Mutating a nanobody against the UPF0398 protein FD06_GL000141

The target is FD06_GL000141, a UPF0398 protein from Lactobacillaceae, possibly just one domain of it. The site spans helices and loops that mix aromatic and charged side chains. All structures and binding verdicts here come from computation, not experiment.

Target: MNRIWITGYRNYELGIFKNDDAKVKIIKQIIKRKILEYVEDGLEWVISGGNLGVEQWASEVVCDLKNNYEDQMIKNAIILPFEDFGNAWKENNKENLFKLLNEADFHLSLSQDGYKSPIQFKNYQKFMLKHTDKALLIYDSEHLGKSQYDLNKIIEYNKQNPSYDYEIIDFYELQELANEIQYKEY

Starting nanobody: QVQLVESGGGLVQAGGSLRLSCAASRRSSSIILMAWFRQAPGKEREFVAKIFWRTGSTTYGDSVKGRFTISRDKGKNTVYLQMDSLKPEDTAVYYCAAVFLDLDDYGVEDGLYWGQGTQVTVSS

Computed backbone of the complex, before any changes:
């Protein structure tokens, strides 16, 4: 079984304030491209958290693939660090998370308590590393975001477990895809 | 906690200029970006400009490109909006917004922190 952890920026860390922002299309397209490449290598599960941005966009990409390709067997799992994750969000963001959880093939809250401390996020990261074979991170070291914390844990885990693979998609790669799409559409 | 304090609003004639400022009071978190939004009566809140804190990279809404300039003073944790060639349609409440890096808040919060807003009125 091949299982991938997909993580990265929250939308607001990229200055993305609308769902129809062109950057969202580019990011979802590169996630789709990578998933299809990994399926050829035996990928069966895309596993992400419930955070806004890349984590939710990965879930959306899997749902779209399943709906548009009848023989696509890829599955979507959403892992939350604690029971009431998203409870402090604005109403539309809570509704979007609820919708994604209902559409996922699997979802789980690791802590049965609500938010208590940052240790719950550390336990989430340990779970994700232990239950996946590879991480895909949408992140650029020149642009700080909350997923820097994930990158640090992935690098640490890879040092102790050299067979655990990871891939980082930076702004250079995102820009190259954006240019390719614009060219193809003309 | 986090407070964003806007200043510099007021009444101005069409063709005139104003400079808005917004100071962020939070000391425990790094600023990722700051932005200006505006809301005219009966309209939805509209993006005006943003600036990424570390690089200084800027983006503007289409309606203000070439007339407005966003800038920052990192030492004062302050963002500015220089508004030139003002038009009556620029009349709105202008809101400062910020995104902070807080590793302890991995996903508890879901977006922007907002100021209280400052009124800009452009008379014809």
């Amino acid at each position: 079984m091949n299982r991938i952890w997909i993580t990265g920026y929250r939308n607001y860390e990229l200055g993305i304030f609308k769902n129809d922002d062109a950057k969202v299309k580019i990011i979802k397209q590169i996630i789709k491209r990578k998933i299809l490449e990994y399926v050829e290598d035996g990928l069966e599960w895309v596993i992400s958290g419930g955070n806004l941005g890349v984590e939710q966009w990965a879930s959306e990409v899997v749902c779209d693939l399943k709906n548009n390709y009848e023989d696509q067997m890829i599955k979507n799992a959403i892992i939350l660090p604690f029971e009431d994750f998203g409870n402090a969000w604005k109403e539309n963001n809570k509704e979007n998370l609820f919708k994604l959880l209902n559409e996922a093939d699997f979802h789980l809250s690791l802590s049965q308590d609500g938010y208590k401390s940052p240790i719950q996020f550390k336990n989430y990261q340990k779970f994700m590393l232990k239950h996946t074979d590879k991480a895909l991170l949408i992140y650029d070291s020149e642009h700080l975001g909350k997923s820097q914390y994930d990158l640090n844990k992935i690098i640490e885990y890879n040092k102790q477990n050299p067979s655990y693979d990871y891939e980082i998609i930076d702004f250079y790669e995102l820009q190259e895809l954006a240019n390719e799409i614009q060219y193809k559409e003309y | 906690q986090v407070q964003l304090v806007e200043s510099g609003g007021g009444l101005v004639q069409a063709g005139g200029s104003l400079r808005l400022s917004c100071a962020a009071s939070r000391r425990s978190s790094s600023i990722i970006l700051m932005a200006w939004f505006r809301q005219a009566p009966g309209k939805e809140r509209e993006f005006v400009a943003k600036i990424f804190w570390r690089t200084g990279s800027t983006t503007y809404g289409d309606s203000v490109k070439g007339r407005f300039t966003i800038s920052r003073d990192k030492g004062k944790n302050t963002v500015y909006l220089q508004m030139d060639s003002l038009k009556p349609e620029d009349t709105a409440v202008y809101y400062c917004a910020a995104v902070f890096l807080d590793l302890d808040d991995y996903g508890v919060e879901d977006g922007l922190y907002w100021g209280q807003g400052t009124q800009v009125t452009v008379s014809s």

Numbering is sequential along each chain, not an antibody scheme. Each round mutates the parent, the best design so far, and is compared with it. Residues belong to the binder unless assigned to the target.

Round 1 tries Asp104Glu in CDR3, where the aspartate grazes target Tyr115, Pro118 and Phe121. It is predicted to diminish binding. The glutamate packs on target Pro118, but Lys50 loses its hydrogen bond to the target Gly15 backbone, which may outweigh the gain.

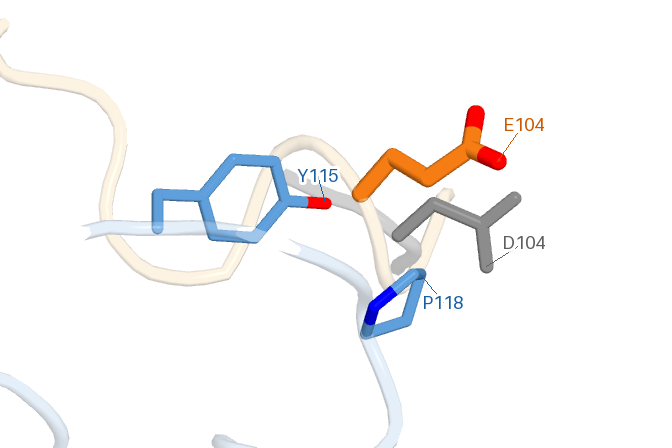
Asp104Glu near target Tyr115 and Pro118, with the old side chain gray, the new one orange and target residues blue. Each close-up shows one of several predicted models, with close polar atoms joined by dashes; the text goes by what most predictions agree on, which may be fewer bonds.

Round 2 makes Leu103Glu, replacing a CDR3 leucine that rests on target Tyr149. This is predicted to boost binding and becomes the parent. Glu103 keeps that packing and adds a hydrogen bond from its backbone to the tyrosine. A long acidic side chain may suit a patch bordered by target lysines.

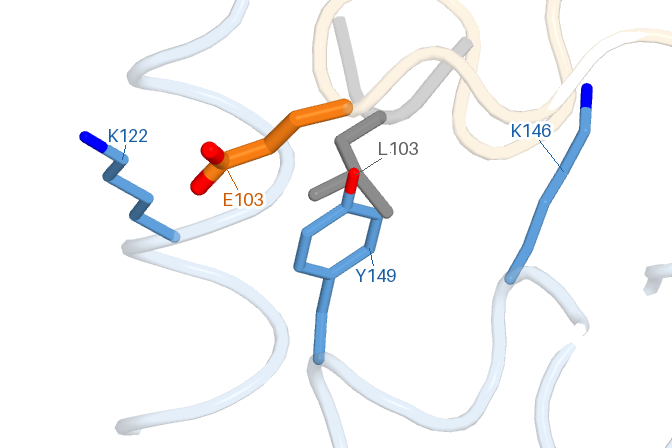
Leu103Glu with target Lys122, Lys146 and Tyr149.

Round 3 is Arg54Ile/Glu103Met. Arg54 in CDR2 now only brushes target Ser141, Glu142 and Leu144, while Glu103 holds target Tyr149. The calculation disfavors the pair. Ile54 finds no steady partner, and Met103 packs without the hydrogen bond, a plausible cost.

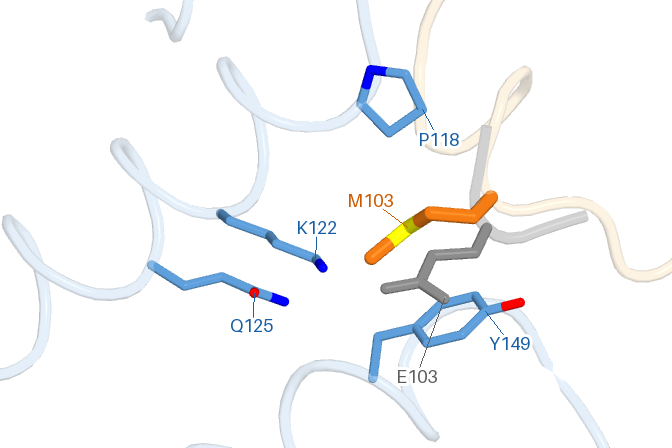
Glu103Met with target Pro118, Lys122, Gln125 and Tyr149.

Round 4 combines Arg54Ile/Gly107Tyr, the CDR3 glycine having a backbone hydrogen bond to target Trp89. This design is predicted to bind more tightly, and both mutations carry forward. Ile54 again lacks steady contact, while Tyr107 packs on target Tyr115. The backbones of Leu101 and Glu103 now bond to target Lys146, and Asp105 gains a salt bridge with target Arg10. The loop seems to settle differently, though neither mutation can be credited alone.

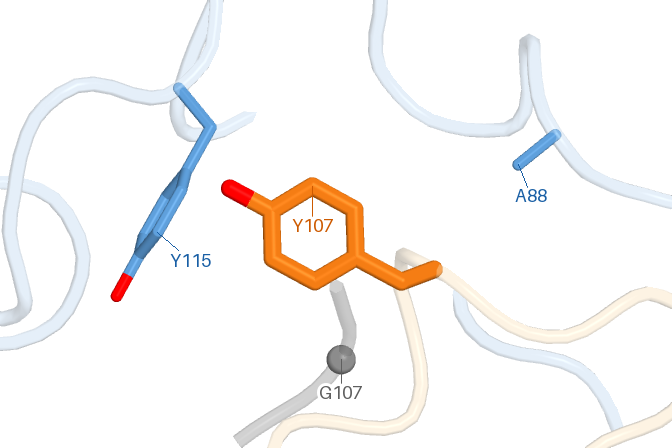
Gly107Tyr with target Ala88 and Tyr115, the old binder overlaid on the new pose.

Round 5 tests Phe100Asp/Glu103Gln/Asp104Ser in CDR3. Glu103 bonds to target Lys146, which the other two only skim. The set is predicted to be harmful. Gln103 trades that bond for packing on target Tyr149, Asp100 stays peripheral and Ser104 loses contact. Removing acids near the lysine may contribute.

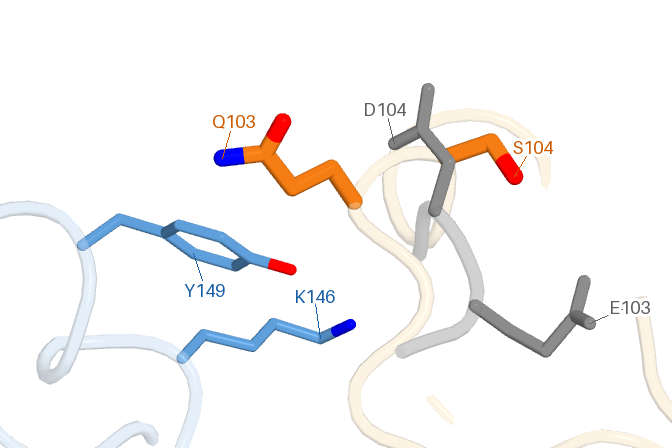
Glu103Gln/Asp104Ser with target Lys146 and Tyr149, the old binder overlaid on the new pose.

Round 6, Glu103Trp/Asp104Ser, replaces the same Glu103 and an aspartate lightly touching target Tyr115 and Lys146. Weaker binding is predicted. Trp103 lies on target Tyr149, and Asp105 switches its salt bridge from target Arg10 to Lys146. The extra bulk apparently cannot repay the disturbed polar network.

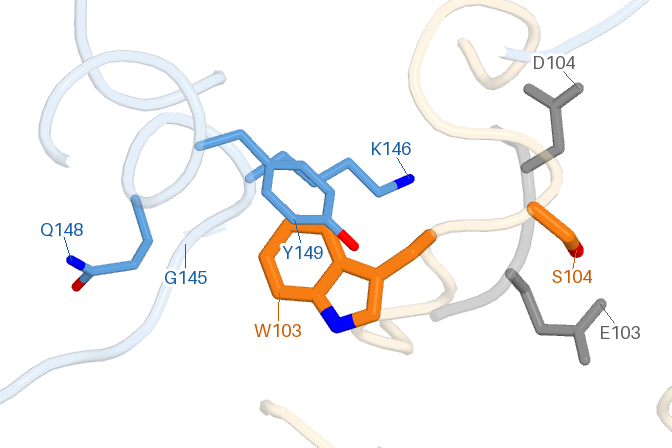
Glu103Trp/Asp104Ser with target Gly145, Lys146, Gln148 and Tyr149, the old binder overlaid on the new pose.

Round 7 puts Ser29Asp in CDR1, where the serine has no steady target contact. It is predicted to diminish binding sharply. Asp29 just reaches target Leu144, and Leu101 and Glu103 lose their bonds to target Lys146. Local contacts do not explain so large an effect.

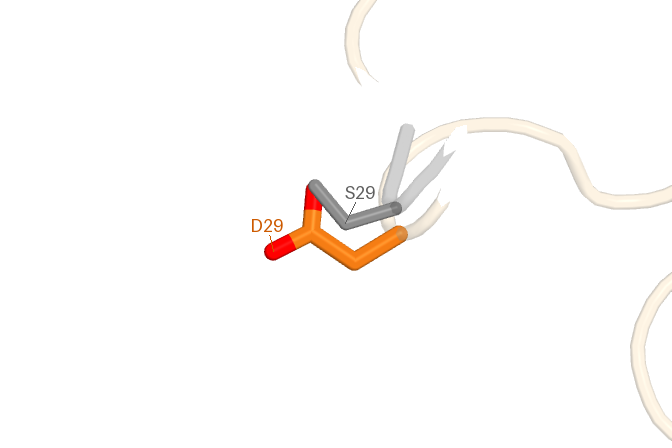
Ser29Asp, with no target residue close enough to draw.

Round 8 makes Tyr107Val at the ring resting on target Tyr115. The calculation disfavors it. Valine still packs there, but the backbone bonds from 101 and 103 to target Lys146 disappear, suggesting that the tyrosine helps position the loop.

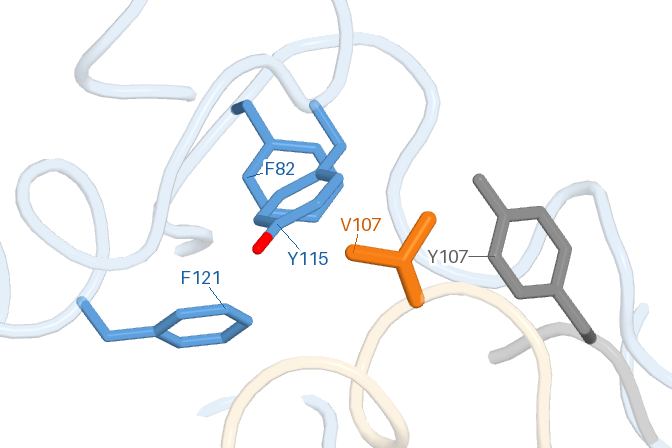
Tyr107Val with target Phe82, Tyr115 and Phe121, the old binder overlaid on the new pose.

Round 9 pairs Asp102Gln/Tyr107Phe, CDR3 residues that respectively hydrogen bond to target Tyr149 and pack on target Tyr115. The variant is predicted to bind more weakly. Both contacts go, leaving Gln102 grazing target Lys146 and Phe107 grazing target Ala88. Losing either the charge or the hydroxyl could be responsible.

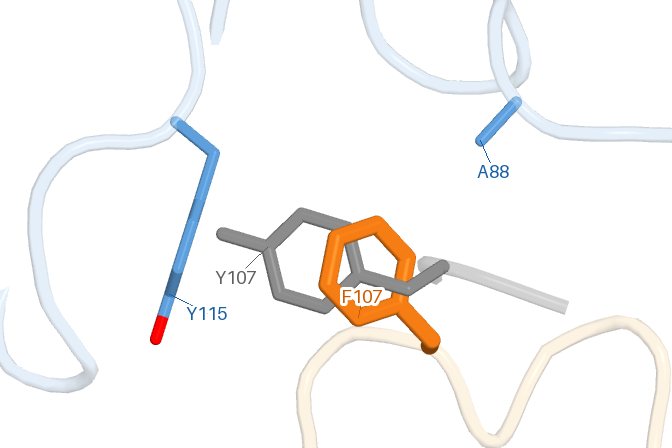
Tyr107Phe with target Ala88 and Tyr115.

Round 10 tries Leu33Val/Lys50Ile/Asp105Glu. Leu33 in CDR1 brushes target Tyr12, Glu13, Gly15 and Phe17, and Lys50 in CDR2 bonds to the target Gly15 backbone. Asp105 in CDR3 pairs with target Arg10, hydrogen bonds to target Tyr12 and packs on target Lys146. The combination is predicted to be very harmful. Val33 touches little, Ile50 cannot make the hydrogen bond, and Glu105 drifts toward target Tyr115 and Phe121. Losing polar anchors in both loops probably hurts.

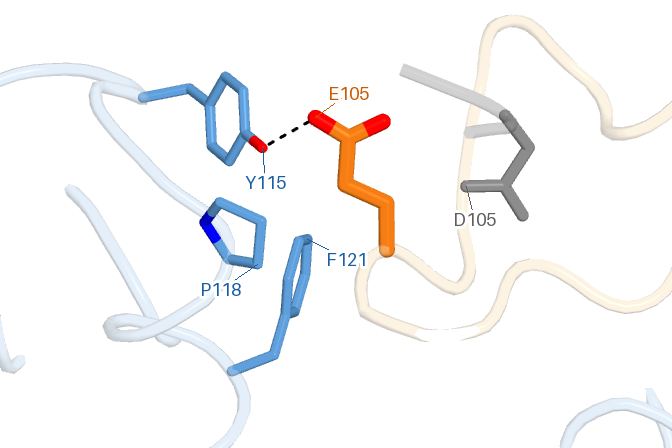
Asp105Glu with target Tyr115, Pro118 and Phe121, the old binder overlaid on the new pose.

Round 11 changes that aspartate alone, with Asp105Tyr. This is predicted to diminish binding. The ring packs on target Arg10, Lys146 and Tyr149, but the salt bridge and the bond to target Tyr12 are gone. Packing seems a poor substitute for a well-placed carboxylate.

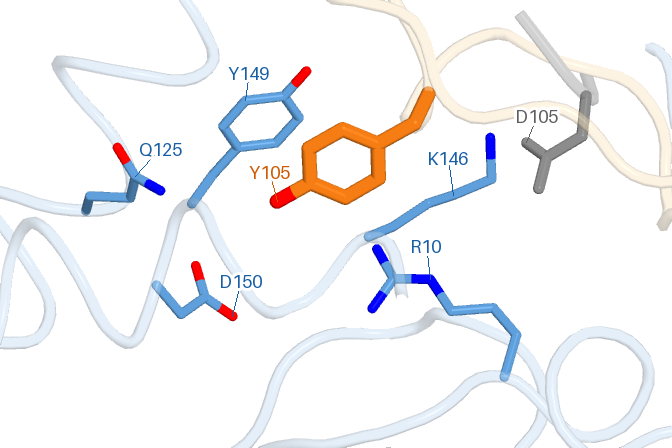
Asp105Tyr with target Arg10, Gln125, Lys146, Tyr149 and Asp150, the old binder overlaid on the new pose.

Round 12 is Leu101Ile/Tyr106Glu, both in CDR3. Leu101 lies on target Gly145 and Lys146, while Tyr106 packs among target Phe82, Phe85 and Tyr115 and bonds to target Asp84. The calculation disfavors this pair. Ile101 keeps packing but loses its backbone bond, and Glu106 touches target Phe121 instead. A carboxylate is probably ill suited to these aromatic surroundings.

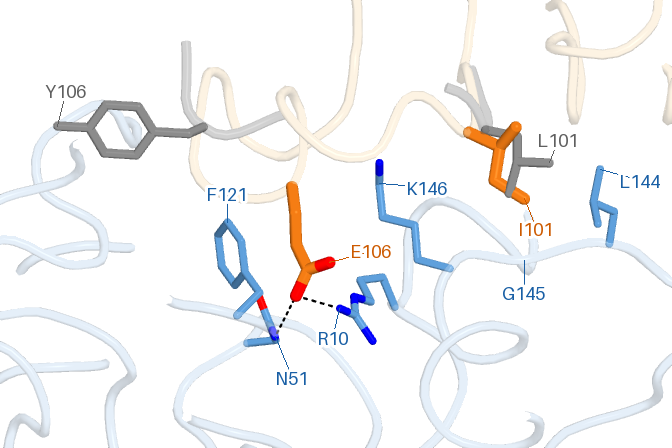
Leu101Ile/Tyr106Glu with target Arg10, Asn51, Phe121, Leu144, Gly145 and Lys146, the old binder overlaid on the new pose.

Round 13 brings Phe100Tyr/Asp105Pro/Tyr107Thr, altering a light touch on target Lys146, the salt bridge to target Arg10 and the packing on target Tyr115. Much weaker binding is predicted. Tyr100 stays marginal, Pro105 packs on target Phe121, and Thr107 has no steady contact. Glu109 also lets go of target Trp89 and Lys90, so the loop probably loses its seating.

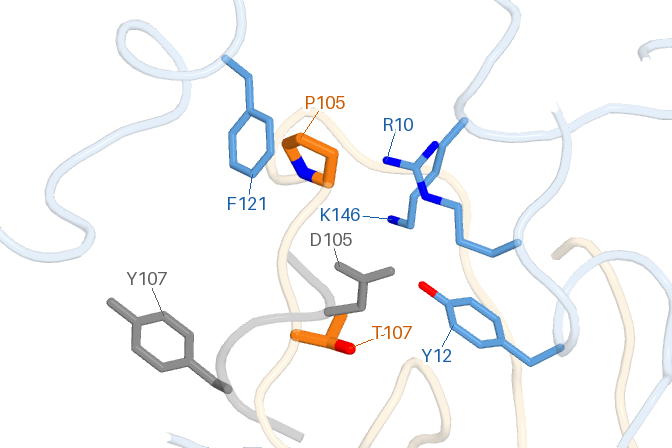
Asp105Pro/Tyr107Thr with target Arg10, Tyr12, Phe121 and Lys146, the old binder overlaid on the new pose.

Round 14 tests Ser30Val/Leu101Met/Asp104Pro. Ser30 in CDR1 has no steady partner, Leu101 packs on target Gly145 and Lys146, and Asp104 touches the target only lightly. The set is predicted to be helpful and becomes the parent. Met101 keeps the backbone bond to target Lys146 and extends its packing to target Leu144, Gln148 and Tyr149. Val30 grazes target Leu144, Pro104 makes no steady contact, and Tyr107 leaves target Tyr115. Methionine's flexible reach and proline's stiffness may both help, but their effects are not separated.

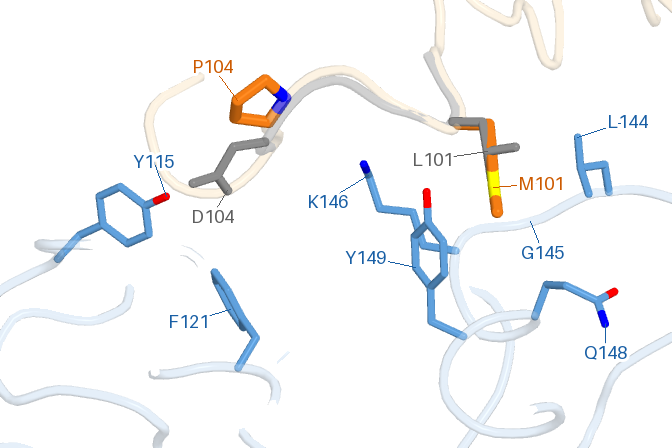
Leu101Met/Asp104Pro with target Tyr115, Phe121, Leu144, Gly145, Lys146, Gln148 and Tyr149.

Round 15 makes Asp105Glu/Gly111Arg in CDR3, where Asp105 still joins target Arg10 and Tyr12 and Gly111 skims the latter. This is predicted to diminish binding greatly. Glu105 keeps only the salt bridge, Arg111 finds no partner, and the pose shifts, costing CDR2 contacts with target Leu14 and Gly15. Either larger side chain might be displacing the binder.

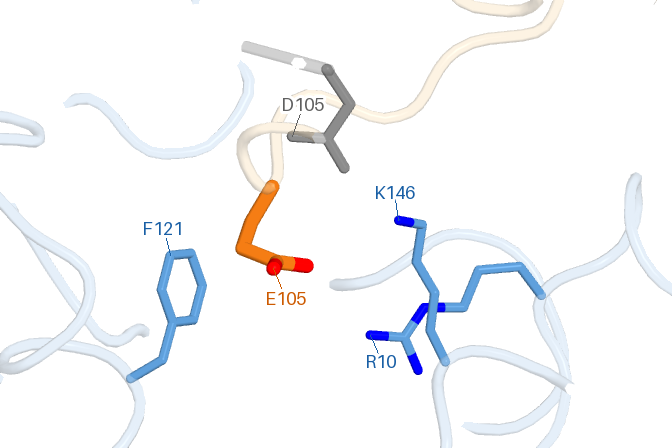
Asp105Glu with target Arg10, Phe121 and Lys146, the old binder overlaid on the new pose.

Round 16 tries Leu33His at the leucine loosely touching target Tyr12, Glu13, Gly15 and Phe17. The calculation strongly disfavors it. Yet His33 bonds to the target Tyr12 backbone and packs on target Glu13 and Phe17. The contacts do not explain the result, though partly burying a polar ring could be costly.

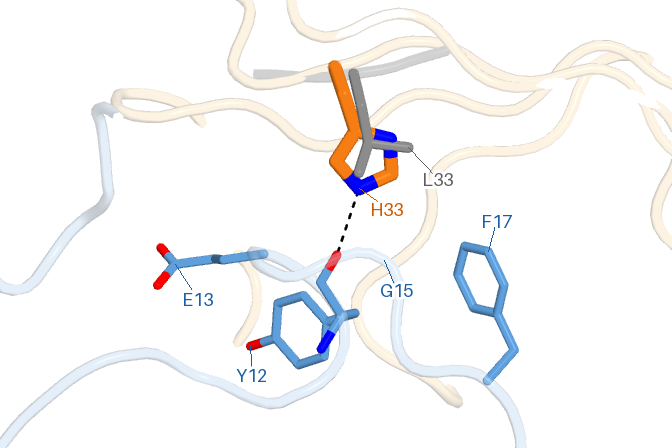
Leu33His with target Tyr12, Glu13, Gly15 and Phe17.

Round 17, Glu103Asp, shortens a residue whose backbone bonds to target Lys146. It is predicted to bind far more weakly. Asp103 hardly reaches the lysine, and Asp105 loses its packing on target Tyr12. Charge alone seems insufficient, so length or backbone preference probably matters too.

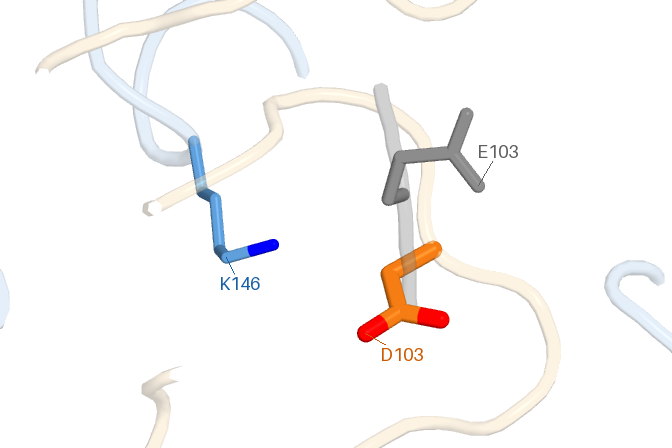
Glu103Asp with target Lys146.

Round 18 combines Leu33Phe/Asp105Gly/Asp110Gln, changing the loosely contacting leucine and the CDR3 aspartates paired with target Arg10 and Lys90. It is predicted to be severely harmful. No reliable pose emerges, so new contacts cannot be described, though removing both salt bridges is a plausible cause.

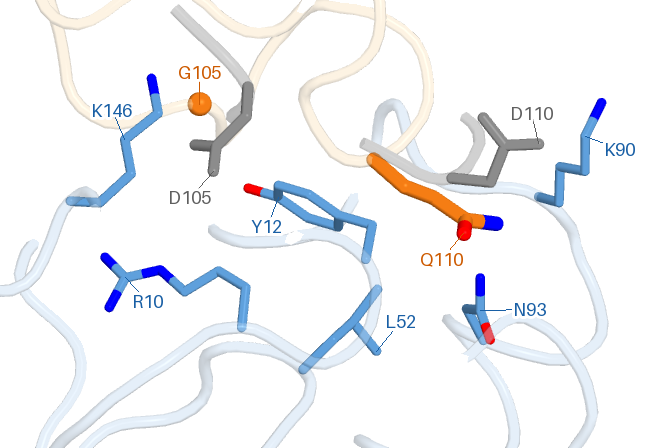
Asp105Gly/Asp110Gln with target Arg10, Tyr12, Leu52, Lys90, Asn93 and Lys146.

The best design is the round 14 parent, carrying Ser30Val/Arg54Ile/Leu101Met/Leu103Glu/Asp104Pro/Gly107Tyr. It has a confidently modelled interface and is predicted to bind far more tightly than the start.

Final nanobody: QVQLVESGGGLVQAGGSLRLSCAASRRSSVIILMAWFRQAPGKEREFVAKIFWITGSTTYGDSVKGRFTISRDKGKNTVYLQMDSLKPEDTAVYYCAAVFMDEPDYYVEDGLYWGQGTQVTVSS

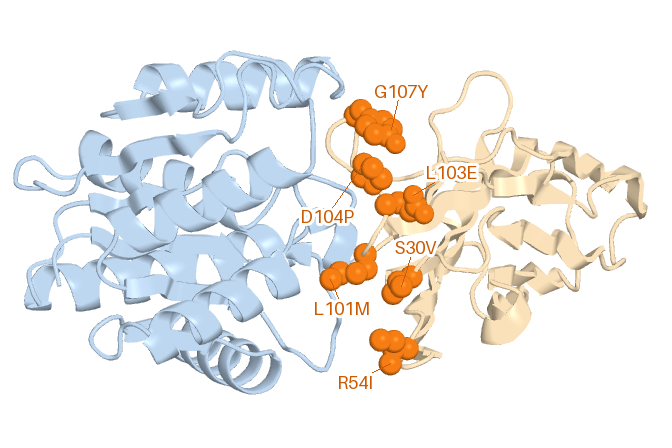
The final complex, target pale blue and binder pale orange, with changed side chains as orange spheres.

For this target, the predictions favor an acidic CDR3 with precise geometry: Asp105 against target Arg10 and Tyr12, Asp110 against target Lys90, and glutamate at 103, its backbone bonding to target Lys146. They also favor tyrosine at 107, perhaps for loop shape. Other tested choices come from combined mutations and are less certain: a flexible hydrophobic residue at 101 along target Leu144 to Tyr149, proline at 104, an aromatic at 106 against target Tyr115 and Phe121, and Lys50 bonding to the target Gly15 backbone. Hydrophobic packing completes the modelled interface, with Phe37, Phe47 and Leu112 on target Phe17, Phe52 on target Leu14, and Ile32 and Ile54 on target Leu144.

The predictions argue against aspartate at 29 or 103, histidine at 33, valine at 107 and replacing Asp105. Above all, avoid buying extra packing at the expense of the polar contacts with target Arg10 and Lys146.